The starting design is a 71-residue minibinder that lays two helices against a gelsolin-like domain-containing protein from a Thorarchaeota archaeon. All structures and binding effects described here are computed, and none has been measured.

Target sequence: MATAYQMHDDGTTEEVKFEKSGLSDDGVYCIVDDSSKSIFLWKGRNADVRSKFVGARAASQIRSQHGNGYRVHPIDAGEEPSDFWDSFD

Starting binder sequence: DESDDLREFIRFLVKAFKELVKHLLEEAKEAKEKGDYEKYKKLIKQIKEIKKDFAEMVKEILKEFKEEEED

From binder helix 1, F9 rests on target A56, A59, S60, V72 and P74, and F12 on target L41, K43, K52 and A56. Binder A16, F17 and L20 gather around target F53, joined by I50 and M57 from helix 2. Binder E2, E27, D53 and E64 form salt bridges with target R71, R50, R57 and R63, respectively. This design is the first running best, and every edit is made to the binder.

Trial 1. What does E2→D + L13→Q + L43→E + E64→M do?

Prediction: Affinity is predicted to fall sharply, and the starting design stays. The variant cannot be placed reliably on the target, so its contacts are unknown. The edits shorten the acid paired with target R71, remove the one paired with target R63, and put a polar amide where leucine grazed target F53 and A56. Any of these could contribute, as could a change in the fold at binder position 43.

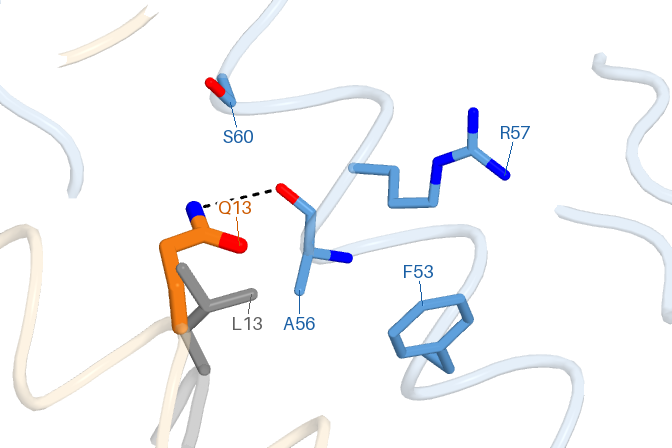
L13→Q is shown beside target F53, A56, R57 and S60, with the old side chain gray, the new one orange and target residues blue. The close-ups each come from a single predicted structure, whose polar contacts are dashed; a bond that most other predictions lack is treated as absent in the text.

Trial 2. How does E8→S + F17→L + L20→Q + L43→Y fare?

Prediction: Predicted affinity falls steeply, with no dependable bound arrangement, and the edits are dropped. Binder E8 had rested on target P74, and binder F17 and L20 on target F53. A smaller side chain at 17 and a polar one at 20 plausibly spoil the nonpolar cover around that ring, though neither is tested alone.

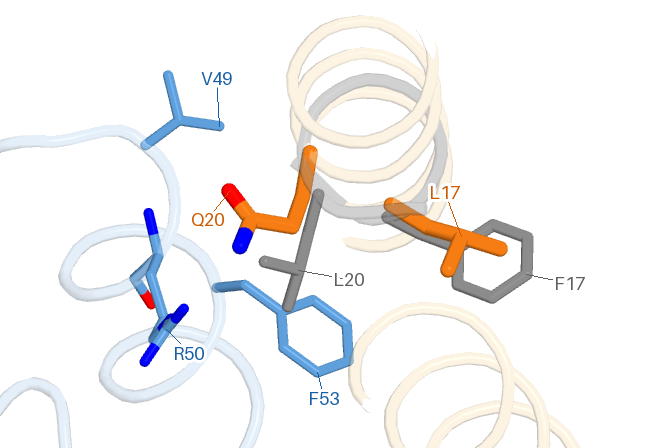
L20→Q and F17→L are shown with target V49, R50 and F53.

Trial 3. What follows from F9→I + F12→Y + E19→Y + L20→I?

Prediction: There is a large fall in predicted affinity, so the running best stands. No trustworthy pose emerges. Three packing residues of helix 1 change together, and two become isoleucine, whose branch near the backbone gives it a different shape. The fit against target V72 or F53 may suffer, but the blame cannot be divided.

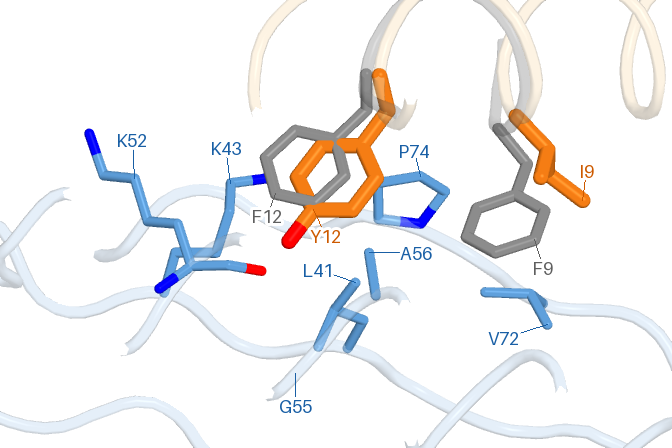
F12→Y and F9→I are shown near target L41, K43, A56, V72 and P74, with the variant laid onto the earlier design's pose.

Trial 4. How does E8→I + H23→Y + E64→I compare with the running best?

Prediction: Predicted affinity holds about level, and the edits are not kept. Binder I8 and Y23 still meet target P74 and V49, respectively. Binder I64 trades a salt bridge for packing against target R63, and the bridge from binder E27 to target R50 disappears. These outer positions seem tolerant, unless gains and losses cancel.

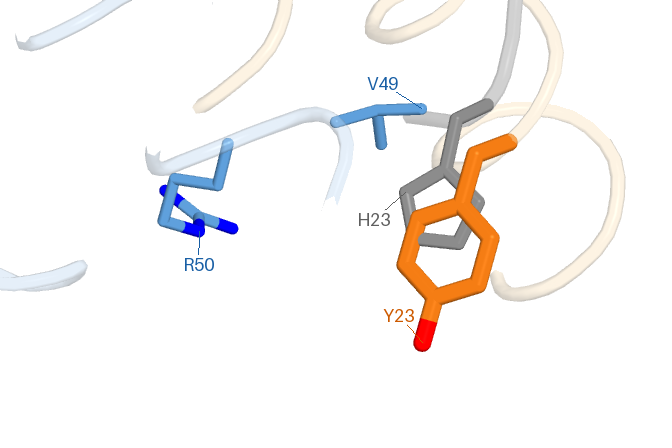
H23→Y is shown beside target V49 and R50.

Trial 5. What happens with F9→Y + I50→A?

Prediction: Little changes in predicted affinity, and the starting design remains. Binder Y9 keeps a ring against target A56 and V72 and hydrogen-bonds to the backbone of target A56 and S60. The small binder A50 nearly loses touch with target F53, while binder Q46 gains a hydrogen bond to target R50. New polar contacts may offset lost packing.

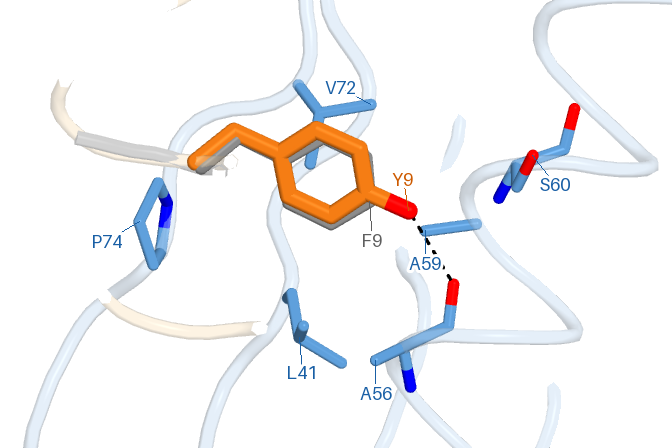
F9→Y is shown among target A56, A59, S60, V72 and P74.

Trial 6. What is the effect of F9→I + E19→V?

Prediction: Predicted affinity falls a long way, and the variant, which finds no reliable placement, is discarded. Binder E19 only brushed target V49, whereas binder F9 spanned a target helix and strand. Both variants carrying I9 fare badly and the one with Y9 does not, which suggests that this site needs the reach and flat face of a ring.

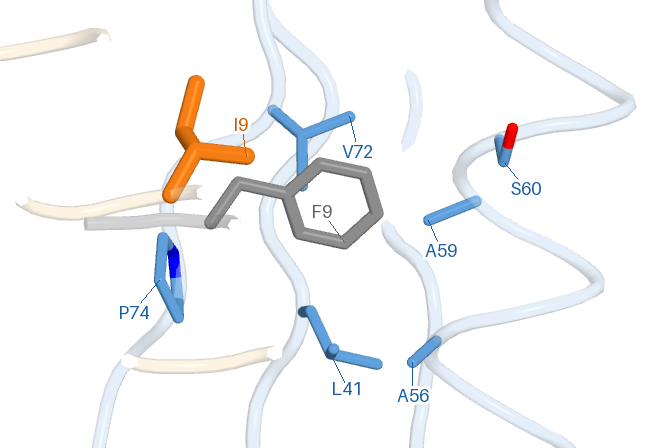
F9→I is shown among target A56, A59, S60, V72 and P74.

Trial 7. Where does E27→D + E64→D + E67→L leave the design?

Prediction: It stays at about the same predicted affinity, so nothing carries forward. Binder D64 still pairs with target R63, but D27 no longer reaches target R50, and L67 gives up a hydrogen bond to target N68. Binder Q46 picks up a hydrogen bond to target R50, perhaps compensating.

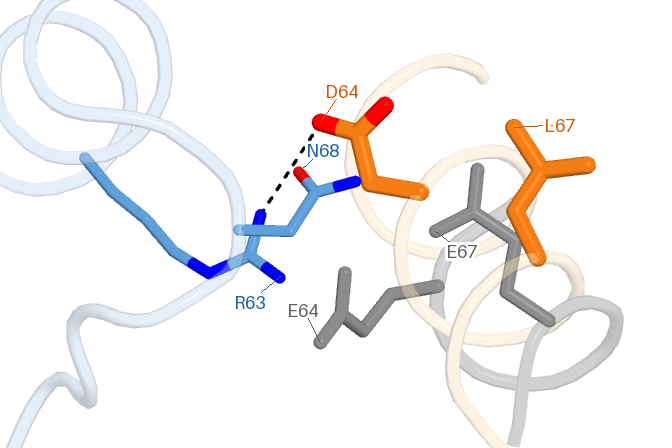
E64→D and E67→L are shown with target R63 and N68.

Trial 8. What does D1→S + E2→M + F12→Y do?

Prediction: Predicted affinity rises, making this the running best. Binder Y12 keeps the contacts of the old ring, adds target P74 and hydrogen-bonds to the backbone of target K52. At the binder's N-terminus, S1 grazes target R71, and M2 lies against that arginine without the former salt bridge. The gain could come from either region.

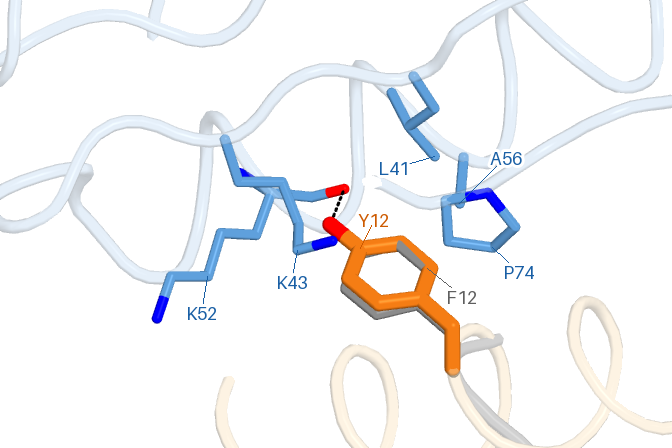
F12→Y is shown with target L41, K43, K52, A56 and P74.

Trial 9. What comes of adding A16→V + K39→E?

Prediction: The pair raises predicted affinity and is kept. Binder V16 meets target K52 and F53 as alanine did, and its two extra methyl groups may fill the space more snugly. Binder Y12 meanwhile loses its backbone hydrogen bond and its contact with target A56. Binder position 39 has no lasting target contact before or after, though its charge reversal could act indirectly.

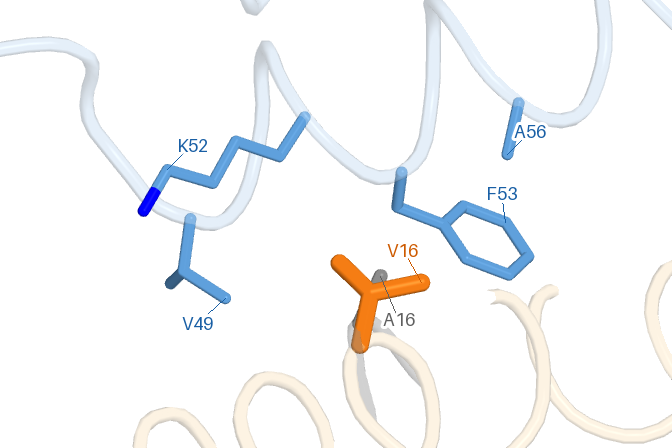
A16→V is shown with target V49, K52, F53 and A56.

Trial 10. How does Q46→E + I50→K + I61→L, all in helix 2, fare?

Prediction: Predicted affinity rises, and all three join the running best. Binder E46 turns a hydrogen bond with target R50 into a salt bridge, a good match for this arginine-rich face. Binder K50 still lies on target F53, presumably through its methylene chain, although its charge comes near target R57. Binder L61 lightly touches target S60 and R63. No single edit can be credited.

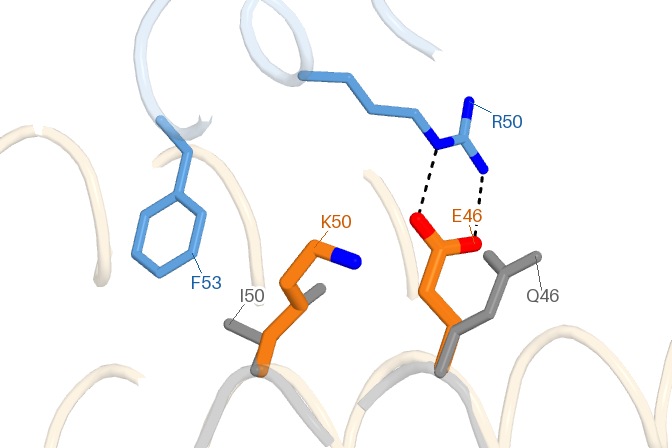
I50→K and Q46→E are shown with target R50 and F53.

Trial 11. What happens with M2→I + L13→F + E68→D?

Prediction: Predicted affinity falls, and the edits are left behind. Binder F13 sits against target F53 and A56, which leucine only grazed, but binder M57 loses its hold on target F53 and S60. The new ring may crowd its neighbour. Shortening binder E68 also costs a salt bridge to target R63, while binder I2 stays on target R71.

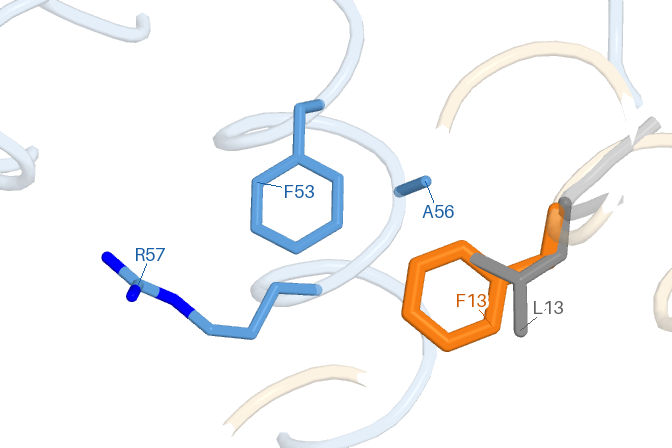
L13→F is shown beside target F53, A56 and R57.

Trial 12. What is the effect of H23→Q + M57→I?

Prediction: Predicted affinity is essentially unchanged, as is the running best. Binder Q23 rests on target V49 as histidine did. Binder I57 retains target R57 but gives up methionine's contacts with target F53 and S60, so a shorter nonpolar side chain appears adequate here.

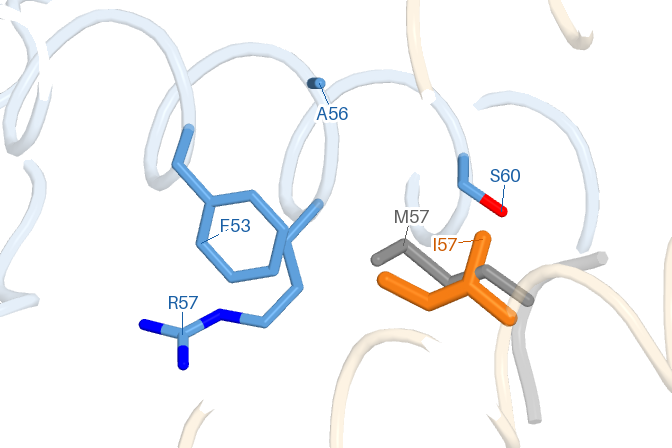
M57→I is shown with target F53, A56, R57 and S60.

Trial 13. How does L6→Y + E8→K + D53→N + M57→F compare?

Prediction: This set lowers predicted affinity and is not adopted. Neutral binder N53 loses aspartate's salt bridge to target R57 and its packing on target F53. Binder positions 50 and 57 also leave that ring, and binder E64 loses its bridge to target R63. New contacts, including binder Y6 on target R63, do not make up the difference. Removing two acids opposite a positive surface is a plausible cause, alongside the lost packing.

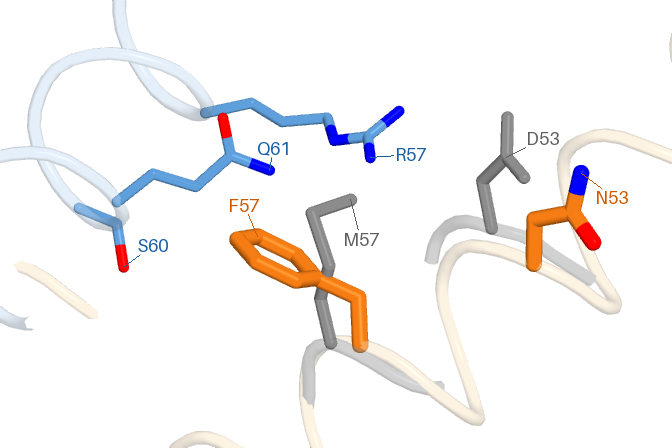
M57→F and D53→N are shown near target R57, S60 and Q61, with the old binder laid onto the new pose.

Trial 14. What follows from L6→K + V16→A + K50→W?

Prediction: A fall in predicted affinity leaves the running best in place. Binder W50 covers target F53 and V54 and removes a positive charge near target R57, but binder K6 introduces one beside target R63. Binder A16 only skims target F53, where valine pressed on both it and target K52. Repulsion and looser packing may outweigh what tryptophan offers.

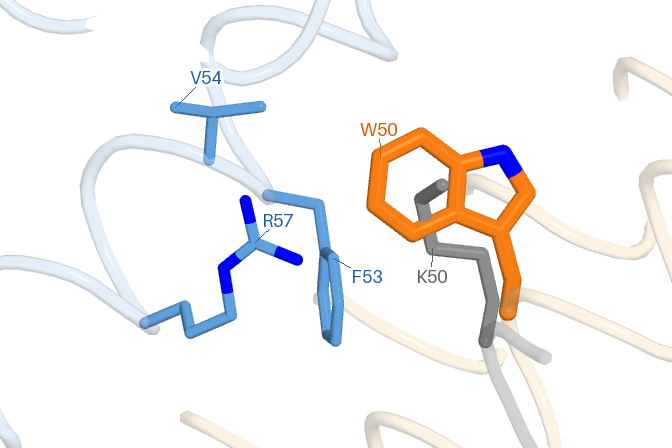
K50→W is shown with target F53, V54 and R57.

Trial 15. What does E49→N + M57→I do?

Prediction: Predicted affinity hardly moves, and neither edit is taken up. Binder position 49 makes no persistent target contact as either residue. Binder I57 again keeps only target R57, supporting the idea that methionine's longer reach is dispensable.

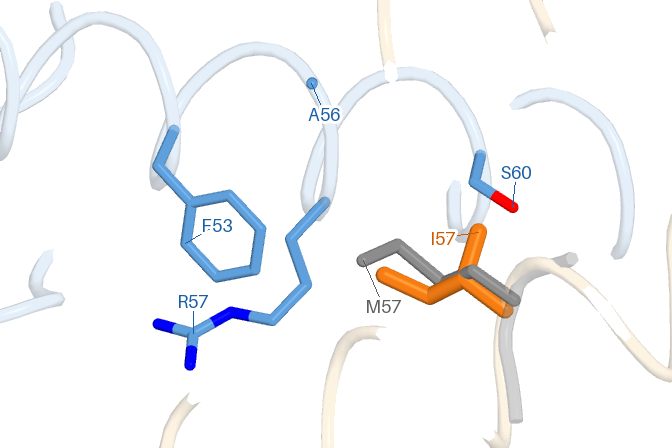
M57→I is shown beside target F53, A56, R57 and S60.

Trial 16. Where does Y12→F + H23→Q + E56→V leave the design?

Prediction: The design is about even in predicted affinity, so the running best stays. Binder F12 touches target L41, K43 and P74 just as tyrosine does, Q23 stays on target V49, and binder position 56 remains out of steady contact. In this setting, the ring at 12 seems to matter more than its hydroxyl.

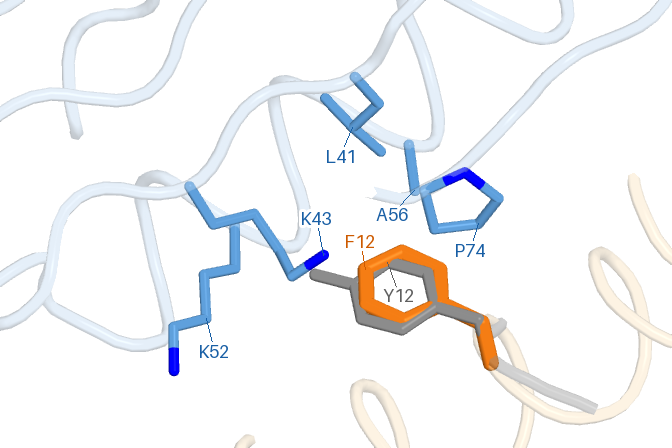
Y12→F is shown with target L41, K43, K52, A56 and P74.

Trial 17. What happens with L13→V + H23→Q + M57→I + E64→D?

Prediction: Predicted affinity rises, and the variant becomes the running best. Binder V13 just brushes target A56, Q23 keeps target V49, and I57 now reaches both target R57 and S60. Binder D64 retains the salt bridge to target R63 and packs against it, as does binder L61. The edits at 23, 57 and 64 each appeared in level trials, so the smaller V13, or the combination, may let helix 2 settle more closely.

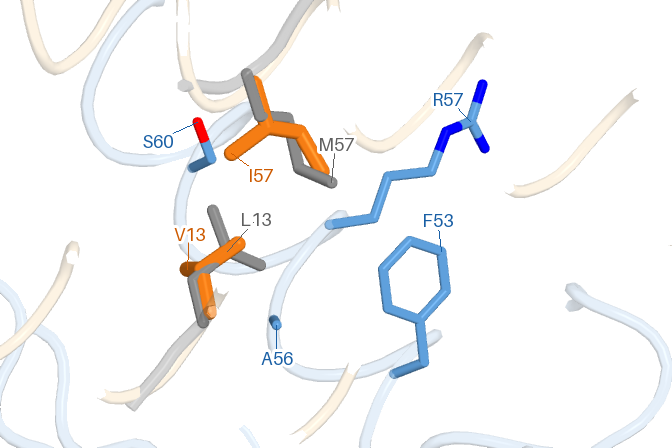
M57→I and L13→V are shown with target F53, A56, R57 and S60.

Trial 18. How does F9→N + E46→Y + I57→V fare?

Prediction: Predicted affinity falls heavily, and the edits are rejected. Binder N9 keeps target V72 and V57 keeps target R57, but both lose target S60. Binder Y46 replaces the salt bridge with glancing contacts to target D9 and R50, and binder L61 stops packing against target R63. The result fits a need for a ring at binder position 9, though the other edits may share the cost.

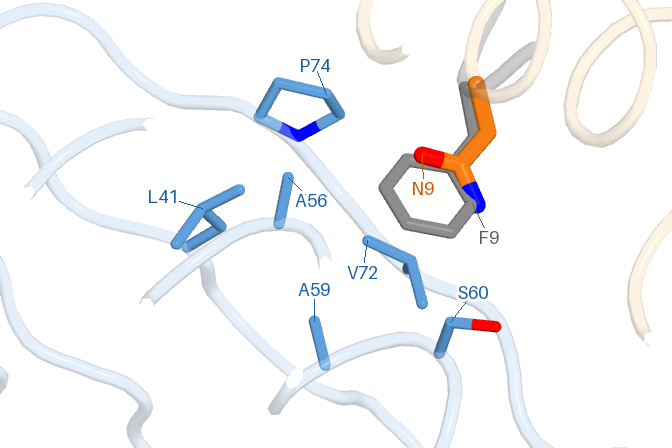
F9→N is shown among target A56, A59, S60, V72 and P74.

The best design overall comes from trial 17 and also carries the edits of trials 8, 9 and 10. Its predicted affinity is far above that of the start, and its interface is modelled with confidence.

Final binder sequence: SMSDDLREFIRYVVKVFKELVKQLLEEAKEAKEKGDYEEYKKLIKEIKEKKKDFAEIVKELLKDFKEEEED

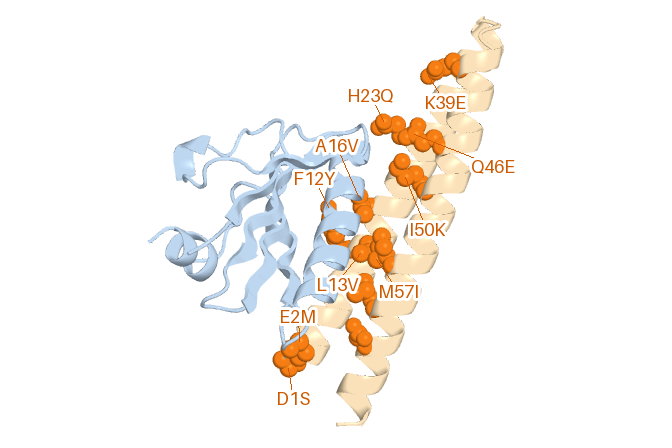
The final complex is shown with the target pale blue, the binder pale orange and side chains that differ from the start as orange spheres.

The predictions favor a binder with a nonpolar centre and acids around it. Helix 1 supplies two aromatic rings, at position 9 against target S60 and V72 and at position 12 against target L41, K43 and P74. Phenylalanine or tyrosine appears acceptable at each. Target F53 is enclosed by binder V16, F17, L20 and F54, with K50 and D53 alongside. The favored combination also has medium-sized aliphatic residues at binder positions 13, 57 and 61.

Around that centre, binder D5 pairs with target R71, E27 and E46 with target R50, D53 with target R57, and D64 with target R63. Some outer salt bridges seem expendable, and binder position 23 accepts varied side chains. Because the edits came in groups, the cautions are inferences: the predictions favor avoiding a non-aromatic residue at binder position 9, a polar or bulky one at 13, reduced nonpolar cover on target F53, loss of the acid at binder position 53, and a positive charge beside target R63.